The target is a glutamyl-tRNA amidotransferase from Candidatus Roizmanbacteria, or possibly a single domain of it. Its binding site is almost entirely helical, with a patch of nonpolar side chains among charged and polar ones.

Target sequence: MIIQKLQDDLIASLKSHQQNRVDIVRLMIAEIKNARIAKMDDLTGDEEVAVLKKMNKKLKEALEMFEKAGRTDLVEHNRTQLAIVQEYMPTEMTDEDLEKAISALIEHNQETFSAQPKSIIGIAMKSLSLQAEPSRIMAALQKRM

The starting design, a 91-residue minibinder: DEEEEEEEELEFLALLMFIVLSALEENGVPPDDRKKVPAVIVEKLDEGKSVDEVMEGLIEVIEELLGGSPDYDYLVRVLRRRAREYRRRRR

The two are predicted to dock like this:
């Protein structure tokens, strides 16, 4: 679970006096805890990833504003925050791994795919969208249709 | 030391900016209004204002966008707590 790694890394960051990292790690923990409270139940690992993806998007929006204002110093610090958040997010799937995952999904759902090939789109998006951009998933599926 | 202090100030302001943007988004504030947050930071820093003056500018923007909401009072308390923690670390 991402929350456990963040809690362990908070302690390590405090011991090593990395205050900037401490602050960002605390924010990630707070966002995950807030999401758990809103759900009124424990989060899945995928739900934790979704929280971090929202944080990443907000930081990118702010970065665009600082770039337009010509404040490269603020851009650099915003990118540092972004990099720390991204340490806890899954990496984007390679093309090879995506093709393997799509093939496995089709094989596992052969009856559905044979009867209604477009039905696999929803299954694939639900399964893979946290690890691959939806456009890449769609492109890989269209090759099989 | 002066370069290190400036770096710490910019890091702290980036942190405050993220906290405010997150709260505004959760309260349904549209993107065009949320852009006022980084804009006030740039404005105050270009004027040579202190971190405290930048934070007061942030609070003014938050009041404009969330005034009358319980979330405004909570957010201001969070920002002021973070500022106190920041000052203590610099002692």

At the outset, the binder's first and second helices lay across target Leu27, Met55, Leu59, Met65, Phe66 and Leu74, while its fourth helix reached target Gln19 and Asp23. All structures described here were computed, and the binding outcomes were predicted from them rather than measured.

## Trial 1: Phe18Tyr

Phe18Tyr, in the binder's first helix, had a neutral influence on predicted binding. Both rings rested against target Leu27, Met55, Lys58 and Leu59, and tyrosine added a hydrogen bond to target Glu31. Elsewhere, binder Arg34 lost its salt bridge to target Glu61, which may have offset the new bond. The starting sequence remained the working design.

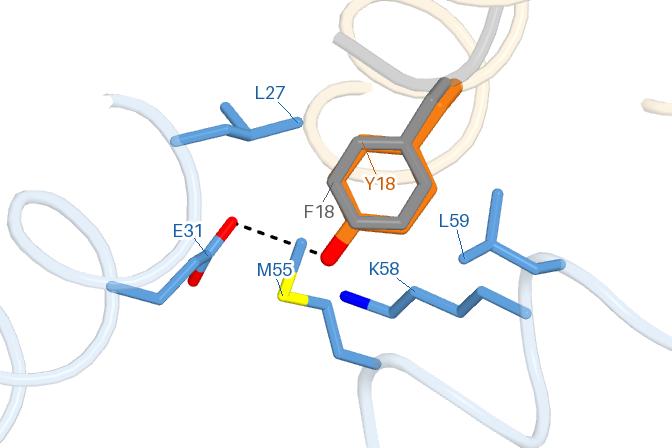
Phe18Tyr, with the old side chain in gray, the new one in orange, and target Leu27, Glu31, Met55, Lys58 and Leu59 in blue. Only one of the repeated predictions is pictured each time, with dashes for its possible hydrogen bonds; a bond that most other predictions lack is treated as absent in the text.

## Trial 2: Lys35Arg and Val42Ile

The variant with Lys35Arg and Val42Ile, both in the second helix, was predicted to bind about as well as the working design. Arginine kept lysine's contact with target Met65, and isoleucine met target Phe66, Ala69 and Arg71 as valine had. Binder Ser22 lost touch with target Lys58. These conservative substitutions largely preserved the local chemistry, and neither was kept.

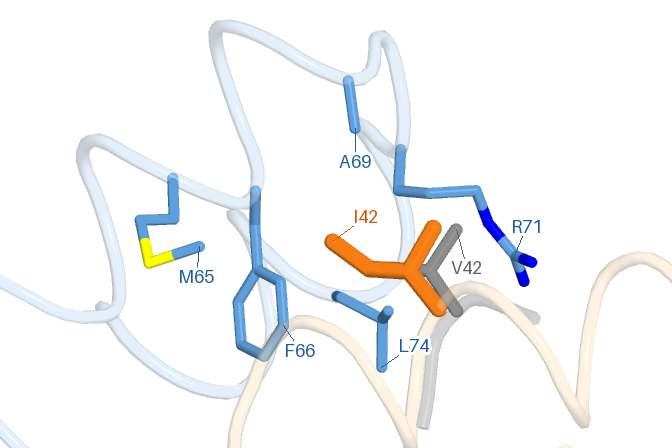
Val42Ile beside target Met65, Phe66, Ala69, Arg71 and Leu74.

## Trial 3: Glu7Asp

The computed effect of Glu7Asp on binding was essentially null. This first-helix residue lay against target His77 as either glutamate or aspartate, suggesting that the contact did not need the longer side chain. The binder kept Glu7.

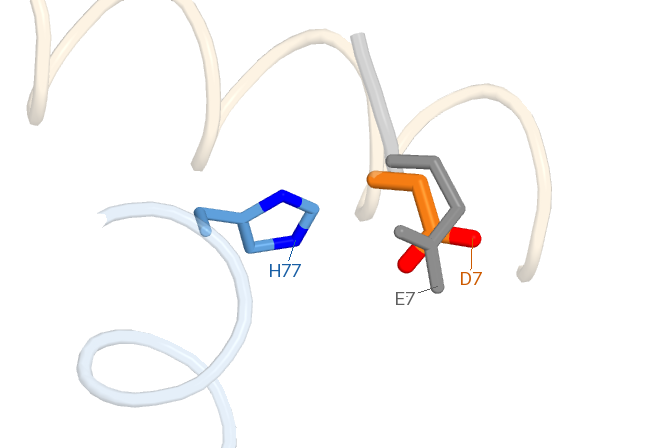
Glu7Asp next to target His77.

## Trial 4: Leu45Ile and Asp46Thr

Leu45Ile and Asp46Thr, in the second helix, together disfavored predicted binding and were dropped. Binder Leu45 had leaned on target Arg71 and Leu74, and binder Asp46 had formed a salt bridge with that same arginine. The variant could not be placed reliably on the target. Removing the charge or moving the side-chain branch toward the backbone could each have been costly, but their effects were not separated.

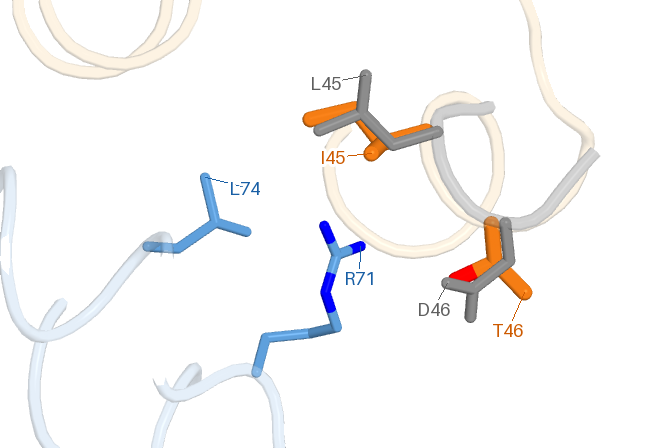
Leu45Ile and Asp46Thr with target Arg71 and Leu74.

## Trial 5: Glu25Lys

The Glu25Lys variant was a worse predicted binder than the working design and was set aside. From the binder's first helix, Glu25 had lain along target Lys58 and paired with its charge. No dependable arrangement emerged for the variant, but a lysine here would plausibly turn that attraction into repulsion.

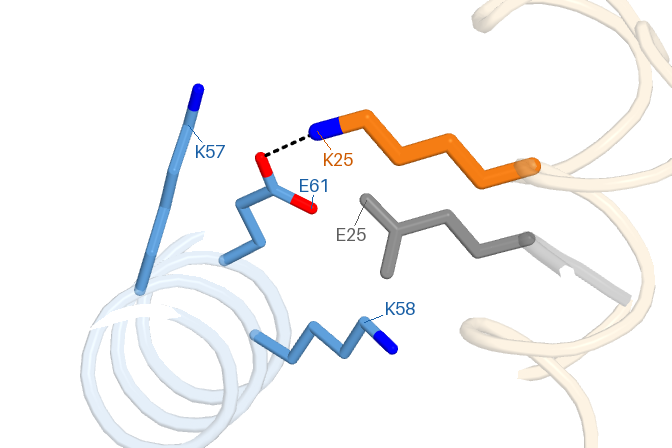
Glu25Lys with target Lys57, Lys58 and Glu61.

## Trial 6: Arg34Glu

For Arg34Glu, the predicted effect on binding was unfavorable. The arginine, in the binder's second helix, had formed a salt bridge with target Glu61, and the variant's placement was too uncertain to read. Since that bridge had vanished without a net penalty in trial 1, setting an acid opposite another acid seemed the likelier problem. The arginine stayed.

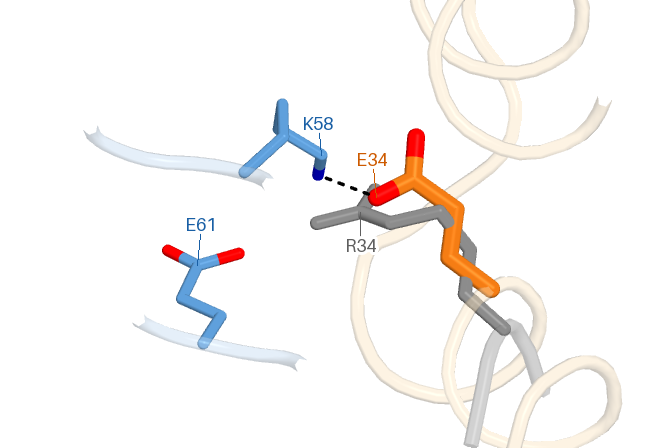
Arg34Glu with target Lys58 and Glu61.

## Trial 7: Phe18Leu

Phe18Leu, within the binding face of the first helix, favored predicted binding. Phenylalanine had touched target Leu27, Met55, Lys58 and Leu59, whereas leucine retained only Leu27 and Leu59. The narrower reach did not itself explain the gain, though a smaller aliphatic side chain may have fitted among the target's leucines more comfortably than either aromatic ring. Leu18 entered the working design.

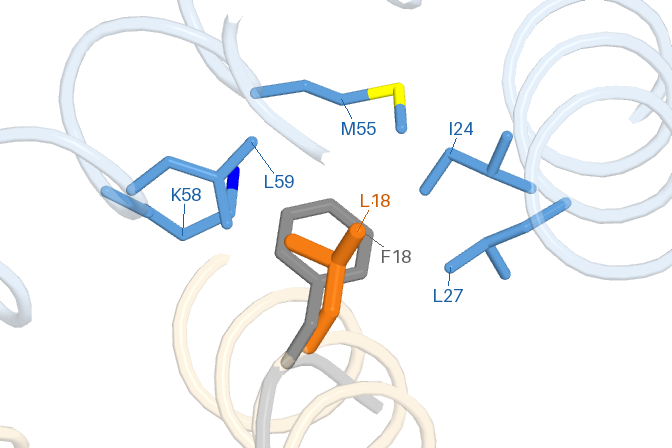
Phe18Leu among target Ile24, Leu27, Met55, Lys58 and Leu59.

## Trial 8: Ala14Val

The Ala14Val variant was predicted to be a far better binder than the working design. Alanine, in the first helix, had only grazed target His77 and Gln81, while valine settled against Gln81. Its extra methyl groups probably filled space that alanine had left open. The gain came even though binder Arg34 lost its salt bridge to target Glu61, and Val14 was carried forward with Leu18.

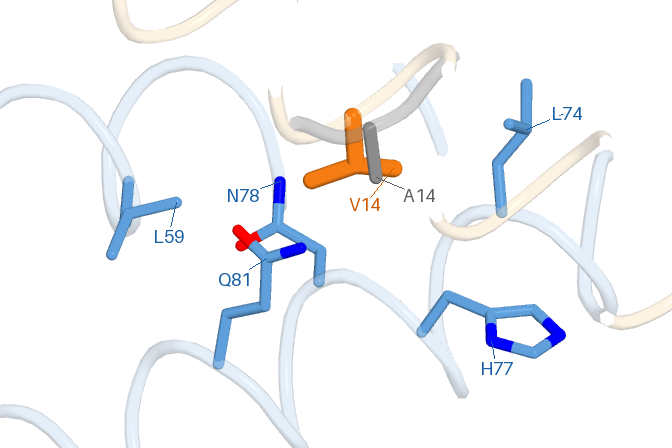
Ala14Val among target Leu59, Leu74, His77, Asn78 and Gln81.

## Trial 9: Glu7Asp and Leu15Arg

Glu7Asp with Leu15Arg had no appreciable effect on computed binding. Aspartate stayed against target His77 and added a hydrogen bond to it. Farther along the first helix, arginine preserved leucine's contacts with target Asp23 and Leu27, gaining a salt bridge to Asp23 and a hydrogen bond to target Asn20. The cost of taking polar groups out of water may have cancelled these gains. Neither substitution was adopted.

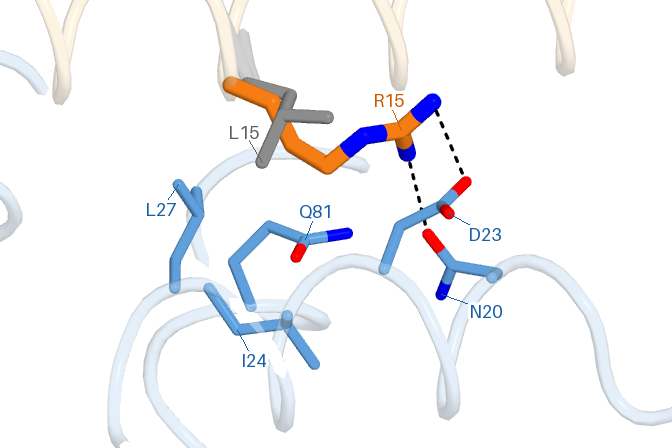
Leu15Arg near target Asn20, Asp23, Ile24, Leu27 and Gln81.

## Trial 10: Pro38Trp

Pro38Trp, in the second helix, strongly disfavored predicted binding. Like proline, tryptophan lay against target Met65 and Phe66, but binder Lys35 lost contact with that methionine. Elsewhere, binder Val14 reached target Asn78, and binder Arg81 and Glu85 came near target Arg26, the former as a like charge and the latter in a salt bridge. These scattered changes suggested that the bulky ring had shifted how the binder sat. Proline was retained.

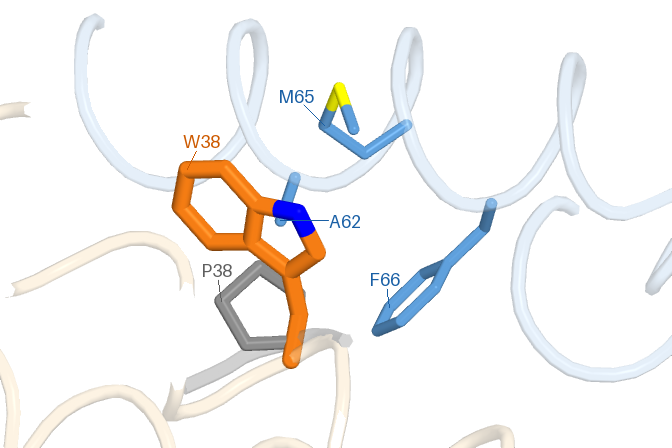
Pro38Trp beside target Ala62, Met65 and Phe66.

## Trial 11: Glu11Ser and Val14Pro

The variant carrying Glu11Ser and Val14Pro was expected to bind less well than the working design. Serine exchanged glutamate's contact with target His77 for a hydrogen bond to target Asn20 and a backbone hydrogen bond to target Gln81. Proline only brushed target Asn78 and Gln81, where valine had rested firmly on the latter, and binder Leu15 picked up target Ile24. Proline may have loosened the fit or strained the first helix, although serine's share was unknown. Both were discarded.

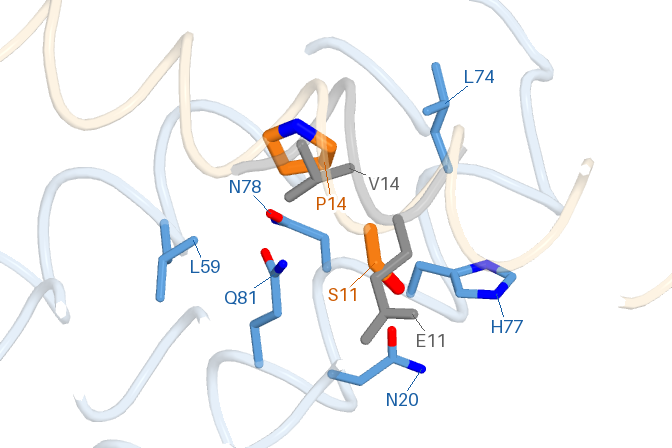
Glu11Ser and Val14Pro with target Asn20, Leu59, Leu74, His77, Asn78 and Gln81.

## Trial 12: Val14Trp and Leu45Glu

The modelled effect of Val14Trp with Leu45Glu on binding was very unfavorable. Valine had sat against target Gln81 and leucine against target Arg71 and Leu74, but the variant gave no trustworthy complex to compare. Tryptophan may have been too large for the space, and glutamate may have made a poor neighbor for the target's leucine. Either could account for the decline, and neither was kept.

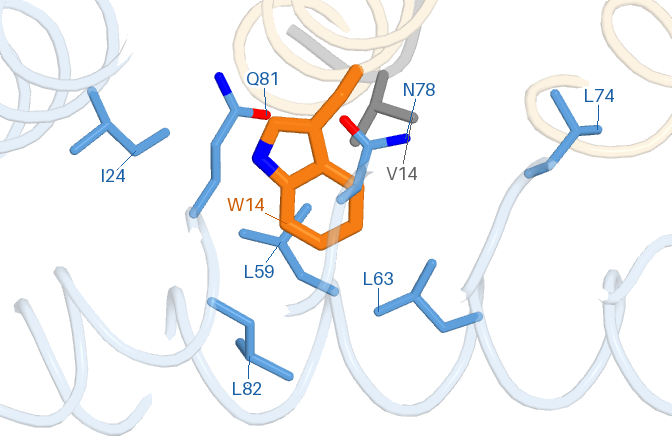
Val14Trp with target Ile24, Leu59, Leu63, Leu74, Asn78, Gln81 and Leu82.

## Trial 13: Leu18Met and Ile19Met

Leu18Met and Ile19Met, adjacent in the first helix, jointly weakened predicted binding. Binder Met18 kept leucine's contacts with target Leu27 and Leu59 and extended to Met55 and Lys58, much as phenylalanine once had. Binder Met19 only skimmed target Leu27, which isoleucine had met squarely. Compact, branched side chains may suit this patch better than flexible ones, though neither substitution was tested alone. The working design was unchanged.

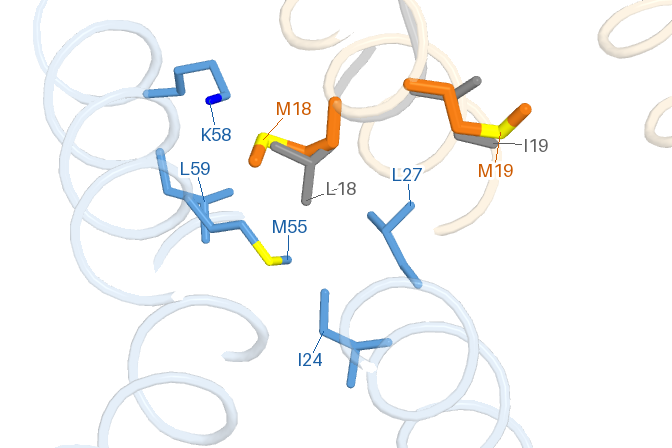
Leu18Met and Ile19Met near target Ile24, Leu27, Met55, Lys58 and Leu59.

## Trial 14: Pro31Arg

The Pro31Arg variant roughly matched the working design in predicted binding. Proline, in the second helix, had made no consistent contact with the target. Arginine formed a salt bridge with target Glu61 but also approached target Lys57, so attraction and repulsion may have balanced. Binder Leu18 also reached target Met55, and binder Glu85 paired with target Arg26. The substitution was not carried forward.

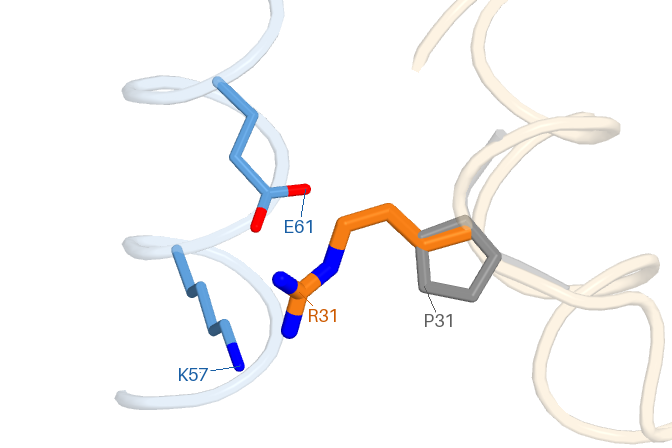
Pro31Arg near target Lys57 and Glu61.

## Trial 15: Glu6Arg and Ser22Val

For Glu6Arg with Ser22Val, both in the first helix, the predicted effect on binding was favorable. Glutamate had sat near the like charge of target Asp73, and arginine made a salt bridge there, despite nearby target Arg71. Valine gave up serine's hydrogen bond to target Glu31 and lightly touched target Glu31, Met55 and Lys58.

Binder Leu15 and Leu18 gained contacts with target Ile24 and Met55, respectively, while binder Arg34 drew near the positive charge of target Lys58. Better charge pairing or closer nonpolar packing could explain the gain, so neither substitution could be credited alone. Both joined the working design.

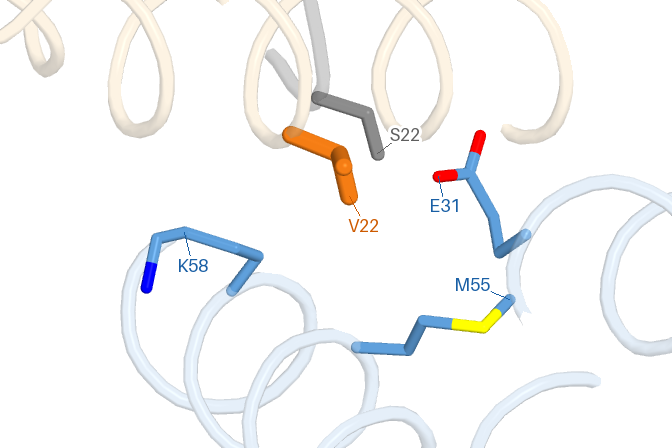
Ser22Val beside target Glu31, Met55 and Lys58.

## Trial 16: Arg82Gln

Arg82Gln, in the fourth helix, was neutral for predicted binding. In the working design this arginine lay close to the like charge of target Arg26, whereas glutamine had no lasting contact with the target. Any repulsion relieved was probably minor, and the binder kept Arg82.

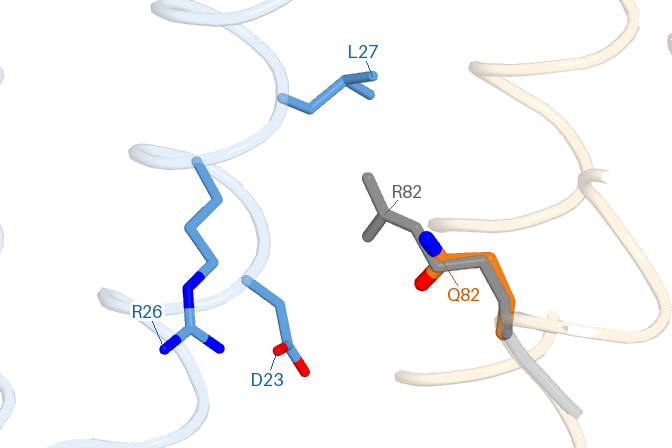
Arg82Gln with target Asp23, Arg26 and Leu27.

## Trial 17: Glu7Asp

Made from the updated working design, the Glu7Asp variant was again predicted to bind about as well as its parent. Both acids touched target His77 and hydrogen-bonded to it. Aspartate avoided the like charge of target Glu76, but binder Arg6 lost its salt bridge to target Asp73, possibly an even trade. Glutamate stayed.

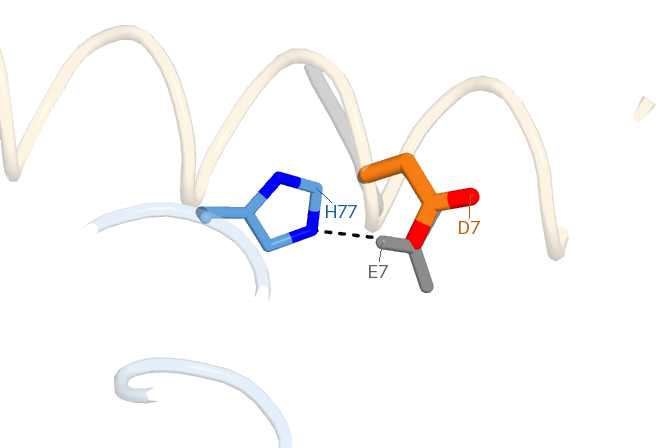
Glu7Asp alongside target His77.

## The resulting design and what the target favors

The best design overall carried Glu6Arg, Ala14Val, Phe18Leu and Ser22Val. It was predicted to bind far better than the starting design, and its interface was modelled with confidence.

Final sequence: DEEEEREEELEFLVLLMLIVLVALEENGVPPDDRKKVPAVIVEKLDEGKSVDEVMEGLIEVIEELLGGSPDYDYLVRVLRRRAREYRRRRR

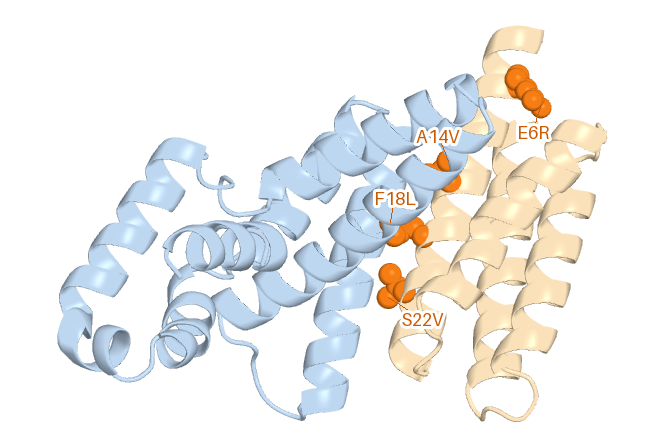
The whole final complex, with the target in pale blue, the binder in pale orange and the side chains that differ from the start as orange spheres.

The predictions favored a nonpolar face on the binder's first helix, formed by Leu10, Val14, Leu15, Met17, Leu18 and Ile19. The clearest preferences were for valine over alanine at position 14, against target Asn78 and Gln81, and for leucine over an aromatic ring at position 18, against target Leu27, Met55 and Leu59. On the second helix, binder Pro38, Ile41, Val42 and Leu45 covered the surface around target Met65, Phe66 and Leu74, where small to medium nonpolar side chains appeared suitable.

Around this core, the predictions favored complementary charges, with binder Glu25 facing target Lys58 and binder Arg34 facing target Glu61. Support for binder Asp46 opposite target Arg71, binder Arg6 opposite target Asp73, and valine at binder position 22 came only from paired substitutions. New polar contacts from binder positions 15, 18 and 31 brought no net predicted benefit.

The models argued most directly against tryptophan at binder position 38 and charge reversal at 25 or 34. With less certainty, because the substitutions came in pairs, they also argued against proline or tryptophan at 14, methionines at 18 and 19, and replacing the leucine at 45.